# Stepwise mutation of a nanobody against a putative quinol monooxygenase

Target, a putative quinol monooxygenase from Plasticicumulans sp.: MLTVIARIEARPEFAACLKQAMLALLAPTRAEPGCLAYELLESSDDPALIFFHERWADRDALEAHWQSAHLLAYRDATKGWIDRRELTVLRPVEP

Starting nanobody, numbered sequentially along the chain: QVQLVESGGGSVQAGGSLRLSCVASGDTLSGYIMGWFRQAPGKEREGVAALDVSEGKTYYADSVKGRFTVSLDNAKNTVYLQMNSLKPEDTALYYCAAFRFIITDGDYILTGNYWGQGTQVTVSA

Computed backbone of the complex, before any changes:
């Protein structure tokens, strides 16, 4: 099981457009095989600081997500509205 | 399938004006967010202006606010970018883009993502 935290710094003047496109990503992603959770979150203090908090069954599911038509279309549509994106892939610490 | 064709680019001296056009074919623009983007040499592509056609809302990069205006002519299926008080830093390849959204069972879905080929704008000092 993998946790993914995607931190997105929107260009503030386009944050509303960006979030509309981000909302459109939720339903198709949640329907993917191996998607256990997919959440869109914003900072309570900065509406231009936005996060995806994700859980995936395994690496194969996550890599399939990265090649999905809906994610690729989303990234292409929104690149010009984002200042910075940072992705962290995490796994549980095993005993 | 939507095709977008930009026109109206060219060379102009600082302080001048240009109007870019983006003619859409293959669908009406209801349900679209229309965007203007630009890419200067050595820089990343950036958003310039956007129009949410359904709500009539417009968005502008801070660097162009008050100088650029996005508008729509529904009869011609054409989006315009009026660029006034042009500066050398506005020199870039300008792209028109169209993003189609629908709502089904309460979910937003992006169903279309279309880009033009770009039109060059050059502003000399």
């Amino acid at each position: 099981m993998l946790t993914v935290i995607a931190r997105i710094e929107a260009r503030p003047e386009f944050a509303a457009c960006l979030k509309q496109a981000m909302l459109a990503l939720l339903a198709p992603t949640r329907a993917e095989p191996g998607c256990l959770a997919y959440e869109l979150l914003e900072s309570s203090d900065d509406p231009a600081l936005i996060f995806f908090h994700e859980r995936w069954a395994d690496r194969d599911a996550l890599e399939a997500h990265w090649q999905s038509a809906h994610l690729l279309a989303y990234r292409d549509a929104t690149k010009g509205w984002i200042d910075r994106r940072e992705l962290t892939v995490l796994r549980p610490v095993e005993p | 399938q939507v095709q977008l064709v930009e026109s109206g680019g060219g060379s102009v001296q600082a302080g001048g004006s240009l109007r870019l056009s983006c003619v859409a074919s293959g669908d009406t623009l209801s349900g679209y967010i229309m965007g203007w983007f630009r890419q200067a040499p050595g820089k990343e592509r950036e958003g310039v202006a956007a129009l949410d056609v359904s709500e009539g809302k417009t968005y502008y990069a801070d660097s162009v606010k008050g100088r650029f205006t996005v508008s729509l002519d529904n009869a011609k299926n054409t989006v315009y970018l009026q660029m006034n008080s042009l500066k050398p830093e506005d020199t870039a390849l300008y792209y028109c883009a169209a993003f189609r959204f629908i709502i089904t069972d309460g979910d937003y879905i992006l169903t279309g993502n279309y880009w033009g080929q770009g039109t060059q704008v050059t502003v000399s000092a």

All structures and mutational effects were inferred from computational predictions, and none was measured.

## 1. F101V

In the F101V variant, the predicted interaction with the target was weaker than in the starting design. Binder Phe101, in CDR3, had rested against target Gln20, Ala21 and Ala24. The variant could not be placed reliably, but valine may have been too short to cover this helical surface.

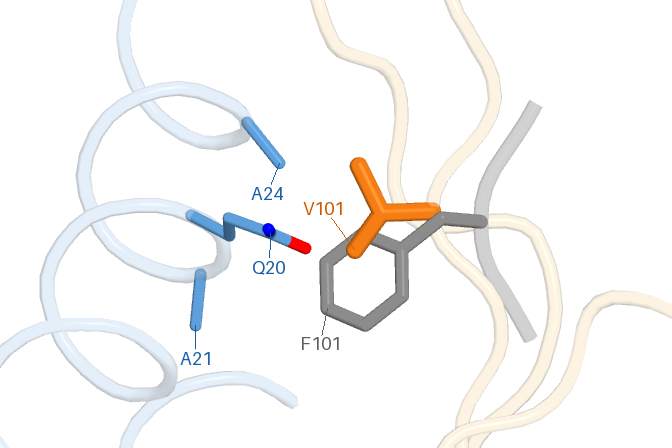
F101V beside target Gln20, Ala21 and Ala24, with the old side chain gray, the new one orange and target residues blue. Throughout, dashed lines are the polar contacts of just the one model drawn; the text counts only contacts that most of the models share.

## 2. A50Y and F101S

The prediction for A50Y with F101S was strongly affinity-reducing. Binder Ala50, in CDR2, had only grazed target Phe14 and Cys17, and no dependable model of the variant complex emerged. Crowding by tyrosine or loss of the binder's Phe101 ring could have been responsible.

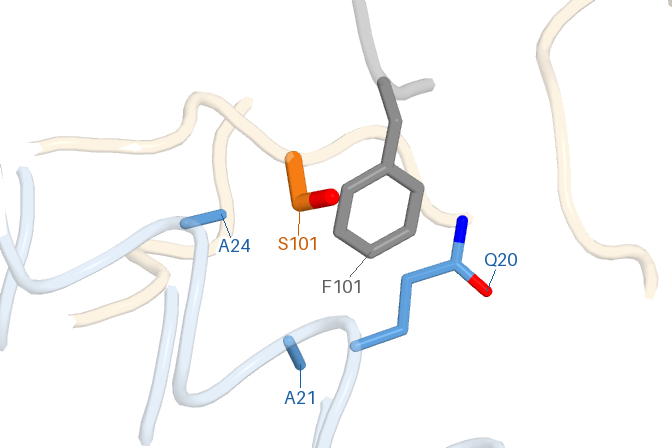
F101S overlaid on the earlier design's pose, with target Gln20, Ala21 and Ala24.

## 3. F101W

Variant F101W was predicted to lower affinity sharply. Its placement was uncertain, but aromatic character alone did not appear sufficient over target Gln20, Ala21 and Ala24. With both valine and tryptophan disfavored, this patch probably suited the size and shape of phenylalanine.

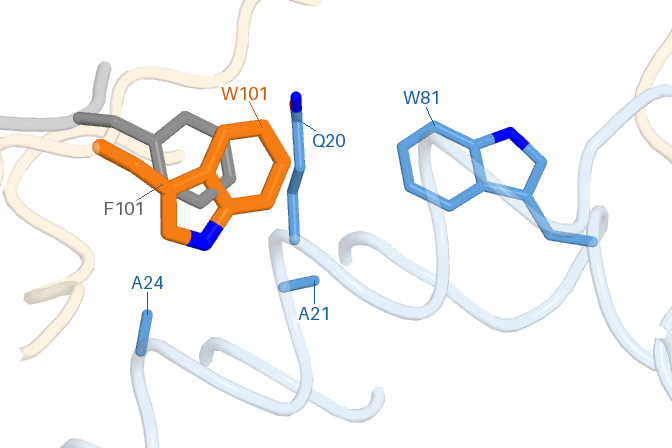
F101W with target Gln20, Ala21, Ala24 and Trp81.

## 4. D52L and I109M

With D52L and I109M, the modelled interaction was weakened. Binder Asp52 had made marginal contact with target Gln20, as had binder Ile109 with target Ala24, Ala27 and Pro28. These slight contacts did not explain the loss, and the new ones were unresolved.

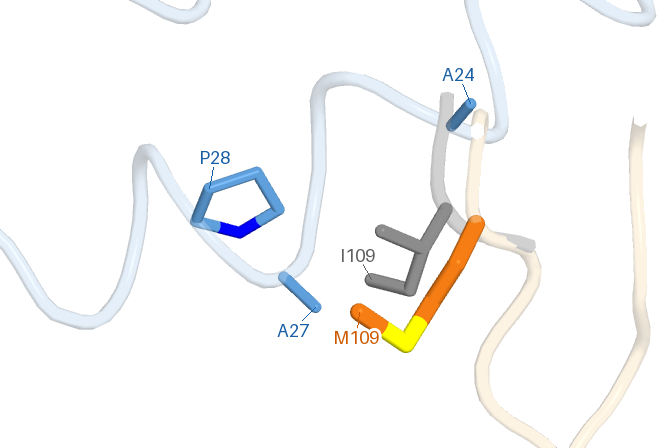
I109M with target Ala24, Ala27 and Pro28.

## 5. N113G

The computed effect of N113G was affinity-reducing. Binder Asn113 had hydrogen-bonded to target Asp76 and the backbone of target Ala73. The variant had no reliable binding geometry, but glycine offers no side chain to this helix and may also have loosened CDR3.

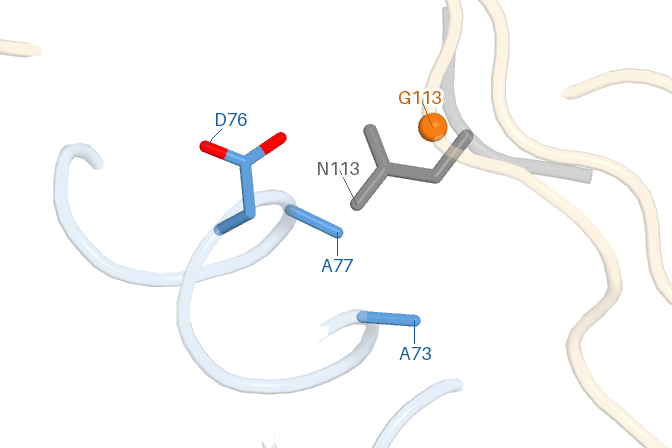
N113G with target Ala73, Asp76 and Ala77.

## 6. D107Q and L110P

The variant carrying D107Q and L110P was predicted to be strongly affinity-lowering, so the starting design remained the current lead. Binder Asp107 and Leu110 had lain against target Ala27 and Ala73, respectively. No new contacts could be assigned with confidence. Proline restricts the backbone and may have distorted CDR3, although its effect was not isolated.

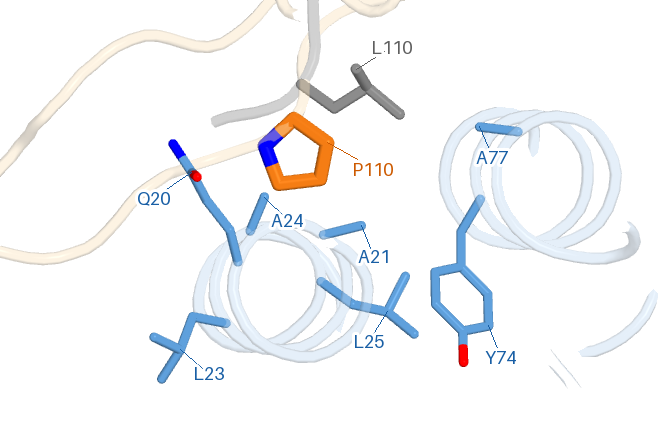
L110P overlaid on the earlier design's pose, with target residues including Ala24, Tyr74 and Ala77.

## 7. F99L and I109L

With F99L and I109L, the predicted interaction was strengthened, and this variant became the current lead. Binder Leu99 retained phenylalanine's contacts with target Ala77 and Trp81, while binder Leu109 still only brushed target Ala24, Ala27 and Pro28. In the binder framework, Arg45 gained a hydrogen bond to the backbone of target Asp76. The reshaped nonpolar side chains may have let the nanobody settle more closely, but neither mutation could be credited alone.

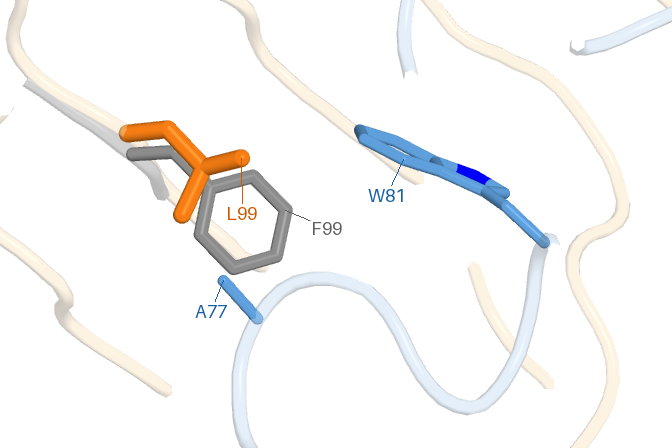
F99L with target Ala77 and Trp81.

## 8. Y59H and D107G

The prediction for Y59H with D107G was affinity-reducing. Binder Tyr59, in CDR2, had covered target Phe14, Ala16 and Cys17. Histidine lost the Ala16 contact but added a hydrogen bond to the backbone of target Glu13. Binder Gly107 gave up aspartate's contact with target Ala27. The new bond apparently did not offset the reduced packing.

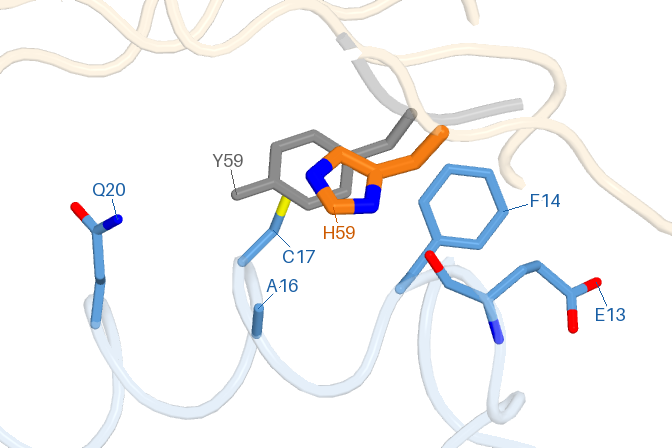
Y59H with target Glu13, Phe14, Ala16, Cys17 and Gln20.

## 9. Y59F and F101V

The variant combining Y59F and F101V had much lower predicted affinity and could not be positioned reliably. It removed a hydroxyl from the binder ring facing target Phe14, Ala16 and Cys17, and the entire ring facing target Gln20, Ala21 and Ala24. F101V alone had cost less in step 1, hinting at a role for the hydroxyl, although the parent designs differed.

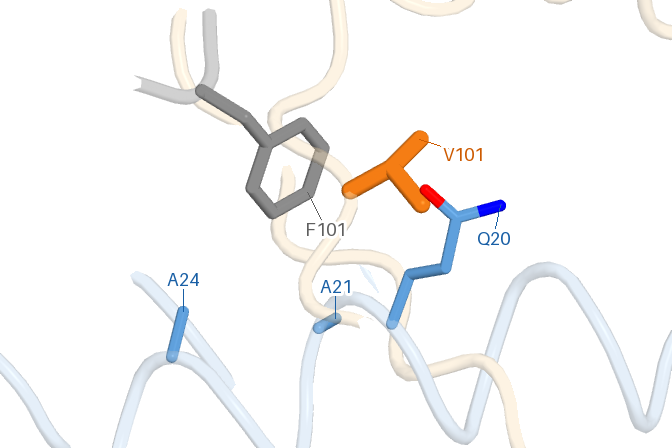
F101V overlaid on the earlier design's pose, with target Gln20, Ala21 and Ala24.

## 10. D52F

In the D52F variant, the computed interaction was strengthened, and the mutation was carried forward. Binder Asp52 had hydrogen-bonded to target Gln20 in the parent design, whereas phenylalanine lay against target Cys17. Covering the largely nonpolar cysteine was probably worth more than a hydrogen bond from a charged group that is costly to remove from water.

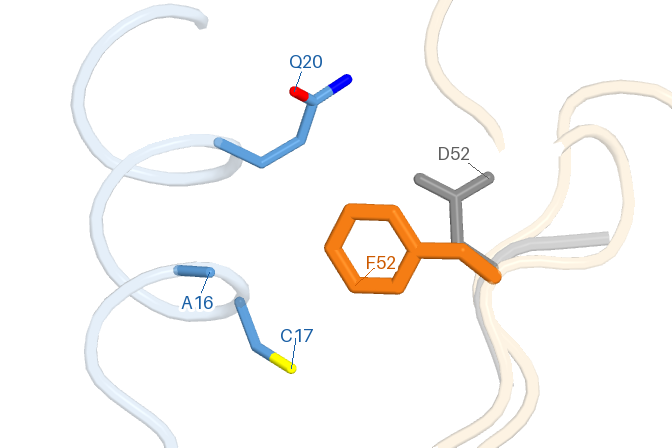
D52F with target Ala16, Cys17 and Gln20.

## 11. F52L and N113A

The modelled effect of F52L with N113A was strongly affinity-reducing. Binder Leu52 lost the contact with target Cys17 and scarcely reached target Gln20. Binder Ala113 touched target Ala73 but lacked asparagine's hydrogen bond to its backbone. Either loss may have outweighed the contacts gained elsewhere, by binder Ile33 with target Trp81 and binder Trp115 with target Asp76.

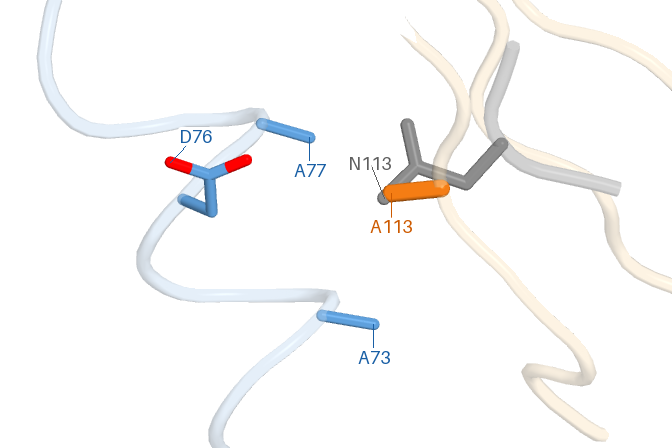
N113A with target Ala73, Asp76 and Ala77.

## 12. L99F and I102L

The variant with L99F and I102L was predicted to be affinity-lowering. The restored binder Phe99 met target Ala77 and Trp81 as leucine had, and neither residue at binder position 102 made lasting target contact. The contacts thus offered no explanation, though the result agreed with step 7 in suggesting a preference for Leu99.

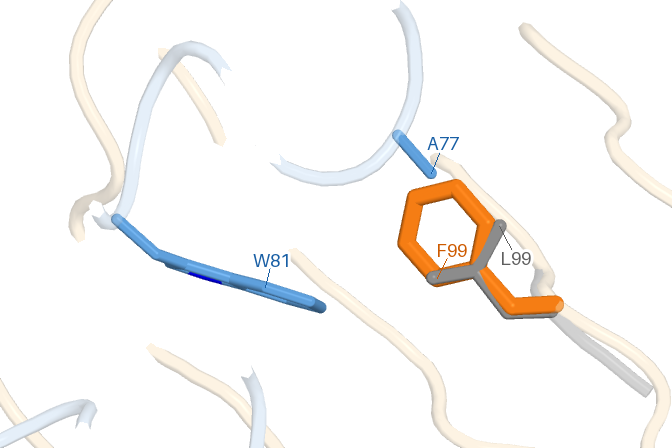
L99F with target Ala77 and Trp81.

## 13. I103D and N113V

With I103D and N113V, the predicted interaction was strengthened, and both mutations entered the current lead. Binder Val113 traded the hydrogen bond to the target's Ala73 backbone for packing against Ala73 and Ala77, and binder Trp115 gained contact with target Asp76. Valine plausibly suited these two methyl side chains, of which alanine had reached only Ala73 in step 11. Binder position 103 made no consistent target contact before or after, but an indirect contribution remained possible.

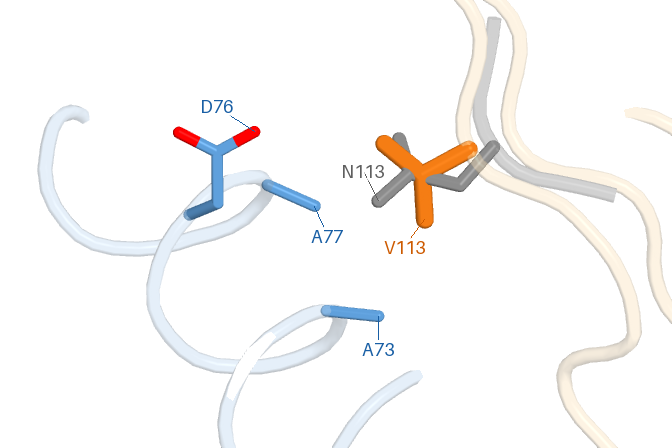
N113V with target Ala73, Asp76 and Ala77.

## 14. Y108D and L110P

The prediction for Y108D with L110P was a large reduction in affinity, with no trustworthy arrangement of the complex. Binder Tyr108 had hydrogen-bonded to target Gln20 and covered target Leu23 and Ala24, while binder Leu110 had only skimmed target Ala24 and Tyr74. Aspartate was probably too short and polar to replace tyrosine, and proline may have disturbed the loop, as suspected in step 6.

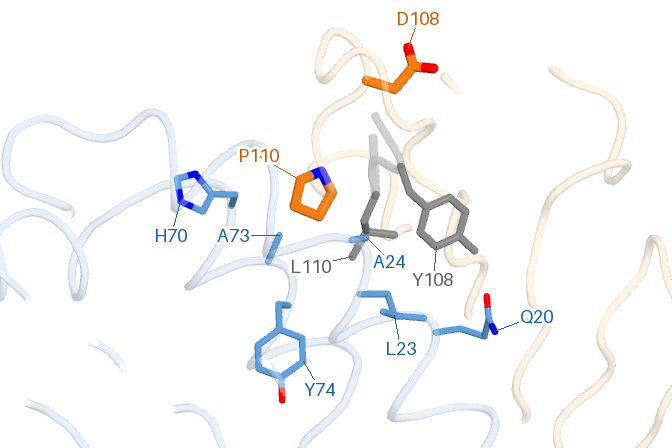
Y108D and L110P overlaid on the earlier design's pose, with target residues including Gln20, Leu23, Ala24 and Tyr74.

## 15. L110S

Variant L110S was computed to be strongly affinity-lowering. Serine sat against target Ala24, whereas leucine had only glanced off target Ala24 and Tyr74, but neighboring binder Leu109 lost its contact with target Pro28. So large an effect at a lightly contacting position suggested that leucine's nonpolar bulk supported the shape of CDR3.

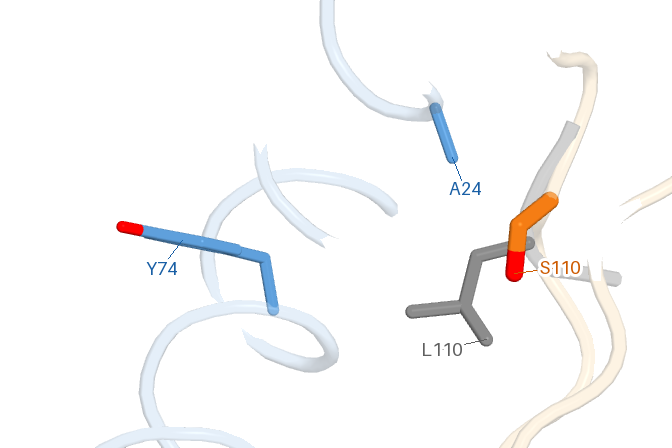
L110S with target Ala24 and Tyr74.

## 16. F52M and Y108R

With F52M and Y108R, the modelled interaction was strengthened, and both mutations were retained. Binder Phe52 had contacted target Cys17 and Gln20, whereas methionine lay across target Ala16 and Cys17. Binder Arg108 kept the hydrogen bond to target Gln20 and the contact with target Ala24, but lost target Leu23. Binder Ile33 also gained packing against target Cys17 and Trp81. Flexible methionine may have fitted the nonpolar patch better, and arginine, like tyrosine, offers a polar tip on a long side chain. Their contributions were not separated.

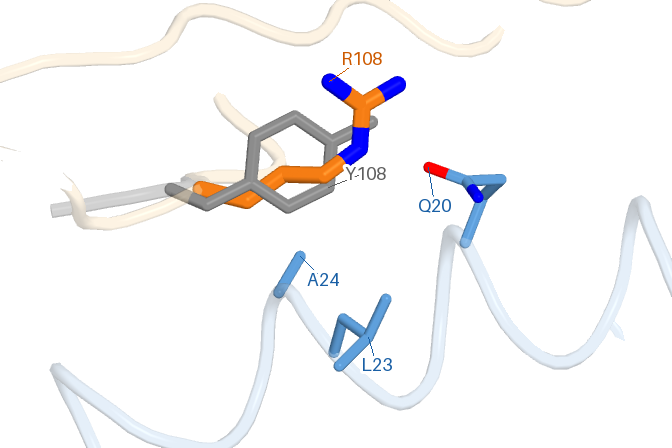
Y108R with target Gln20, Leu23 and Ala24.

## Final design and target preferences

The best design came from step 16 and carried D52M, F99L, I103D, Y108R, I109L and N113V. Its predicted binding was far better than that of the starting nanobody, and its interface was modelled with confidence.

Final sequence: QVQLVESGGGSVQAGGSLRLSCVASGDTLSGYIMGWFRQAPGKEREGVAALMVSEGKTYYADSVKGRFTVSLDNAKNTVYLQMNSLKPEDTALYYCAALRFIDTDGDRLLTGVYWGQGTQVTVSA

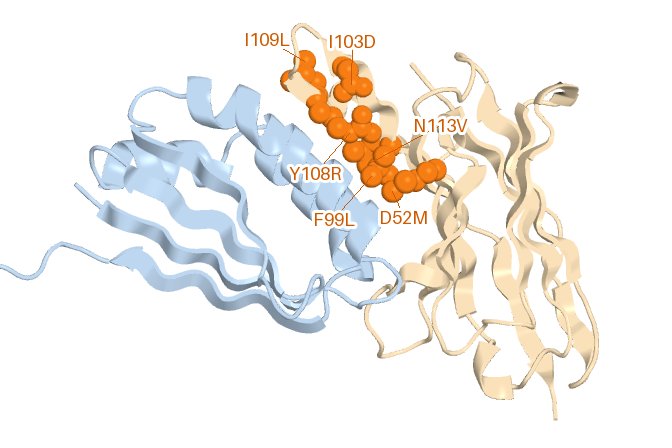
The final complex, with the target pale blue, the binder pale orange and side chains that differ from the start as orange spheres.

The predictions favored well-sized nonpolar side chains against the target's alanine-rich helices. On the binder, these were Phe101 over target Gln20, Ala21 and Ala24, and methionine or phenylalanine at position 52 against target Cys17. Paired mutations also supported binder Leu99 against target Ala77 and Trp81, Val113 against target Ala73 and Ala77, Tyr59 over target Phe14, Ala16 and Cys17, and a long hydrogen-bonding residue at position 108 reaching target Gln20.

The binder framework, which was never mutated, supplied further modelled contacts. Its Glu44 and Arg45 formed salt bridges with target Lys79 and Asp76, respectively, its Phe37 covered target Gly80 and Trp81, and its Trp115 hydrogen-bonded to target Asp76.

The predictions disfavored smaller or larger replacements for binder Phe101, glycine at position 113 and serine in place of Leu110. Proline at 110, aspartate at 108 and leucine at 52 also appeared best avoided, although each was tested only alongside another mutation.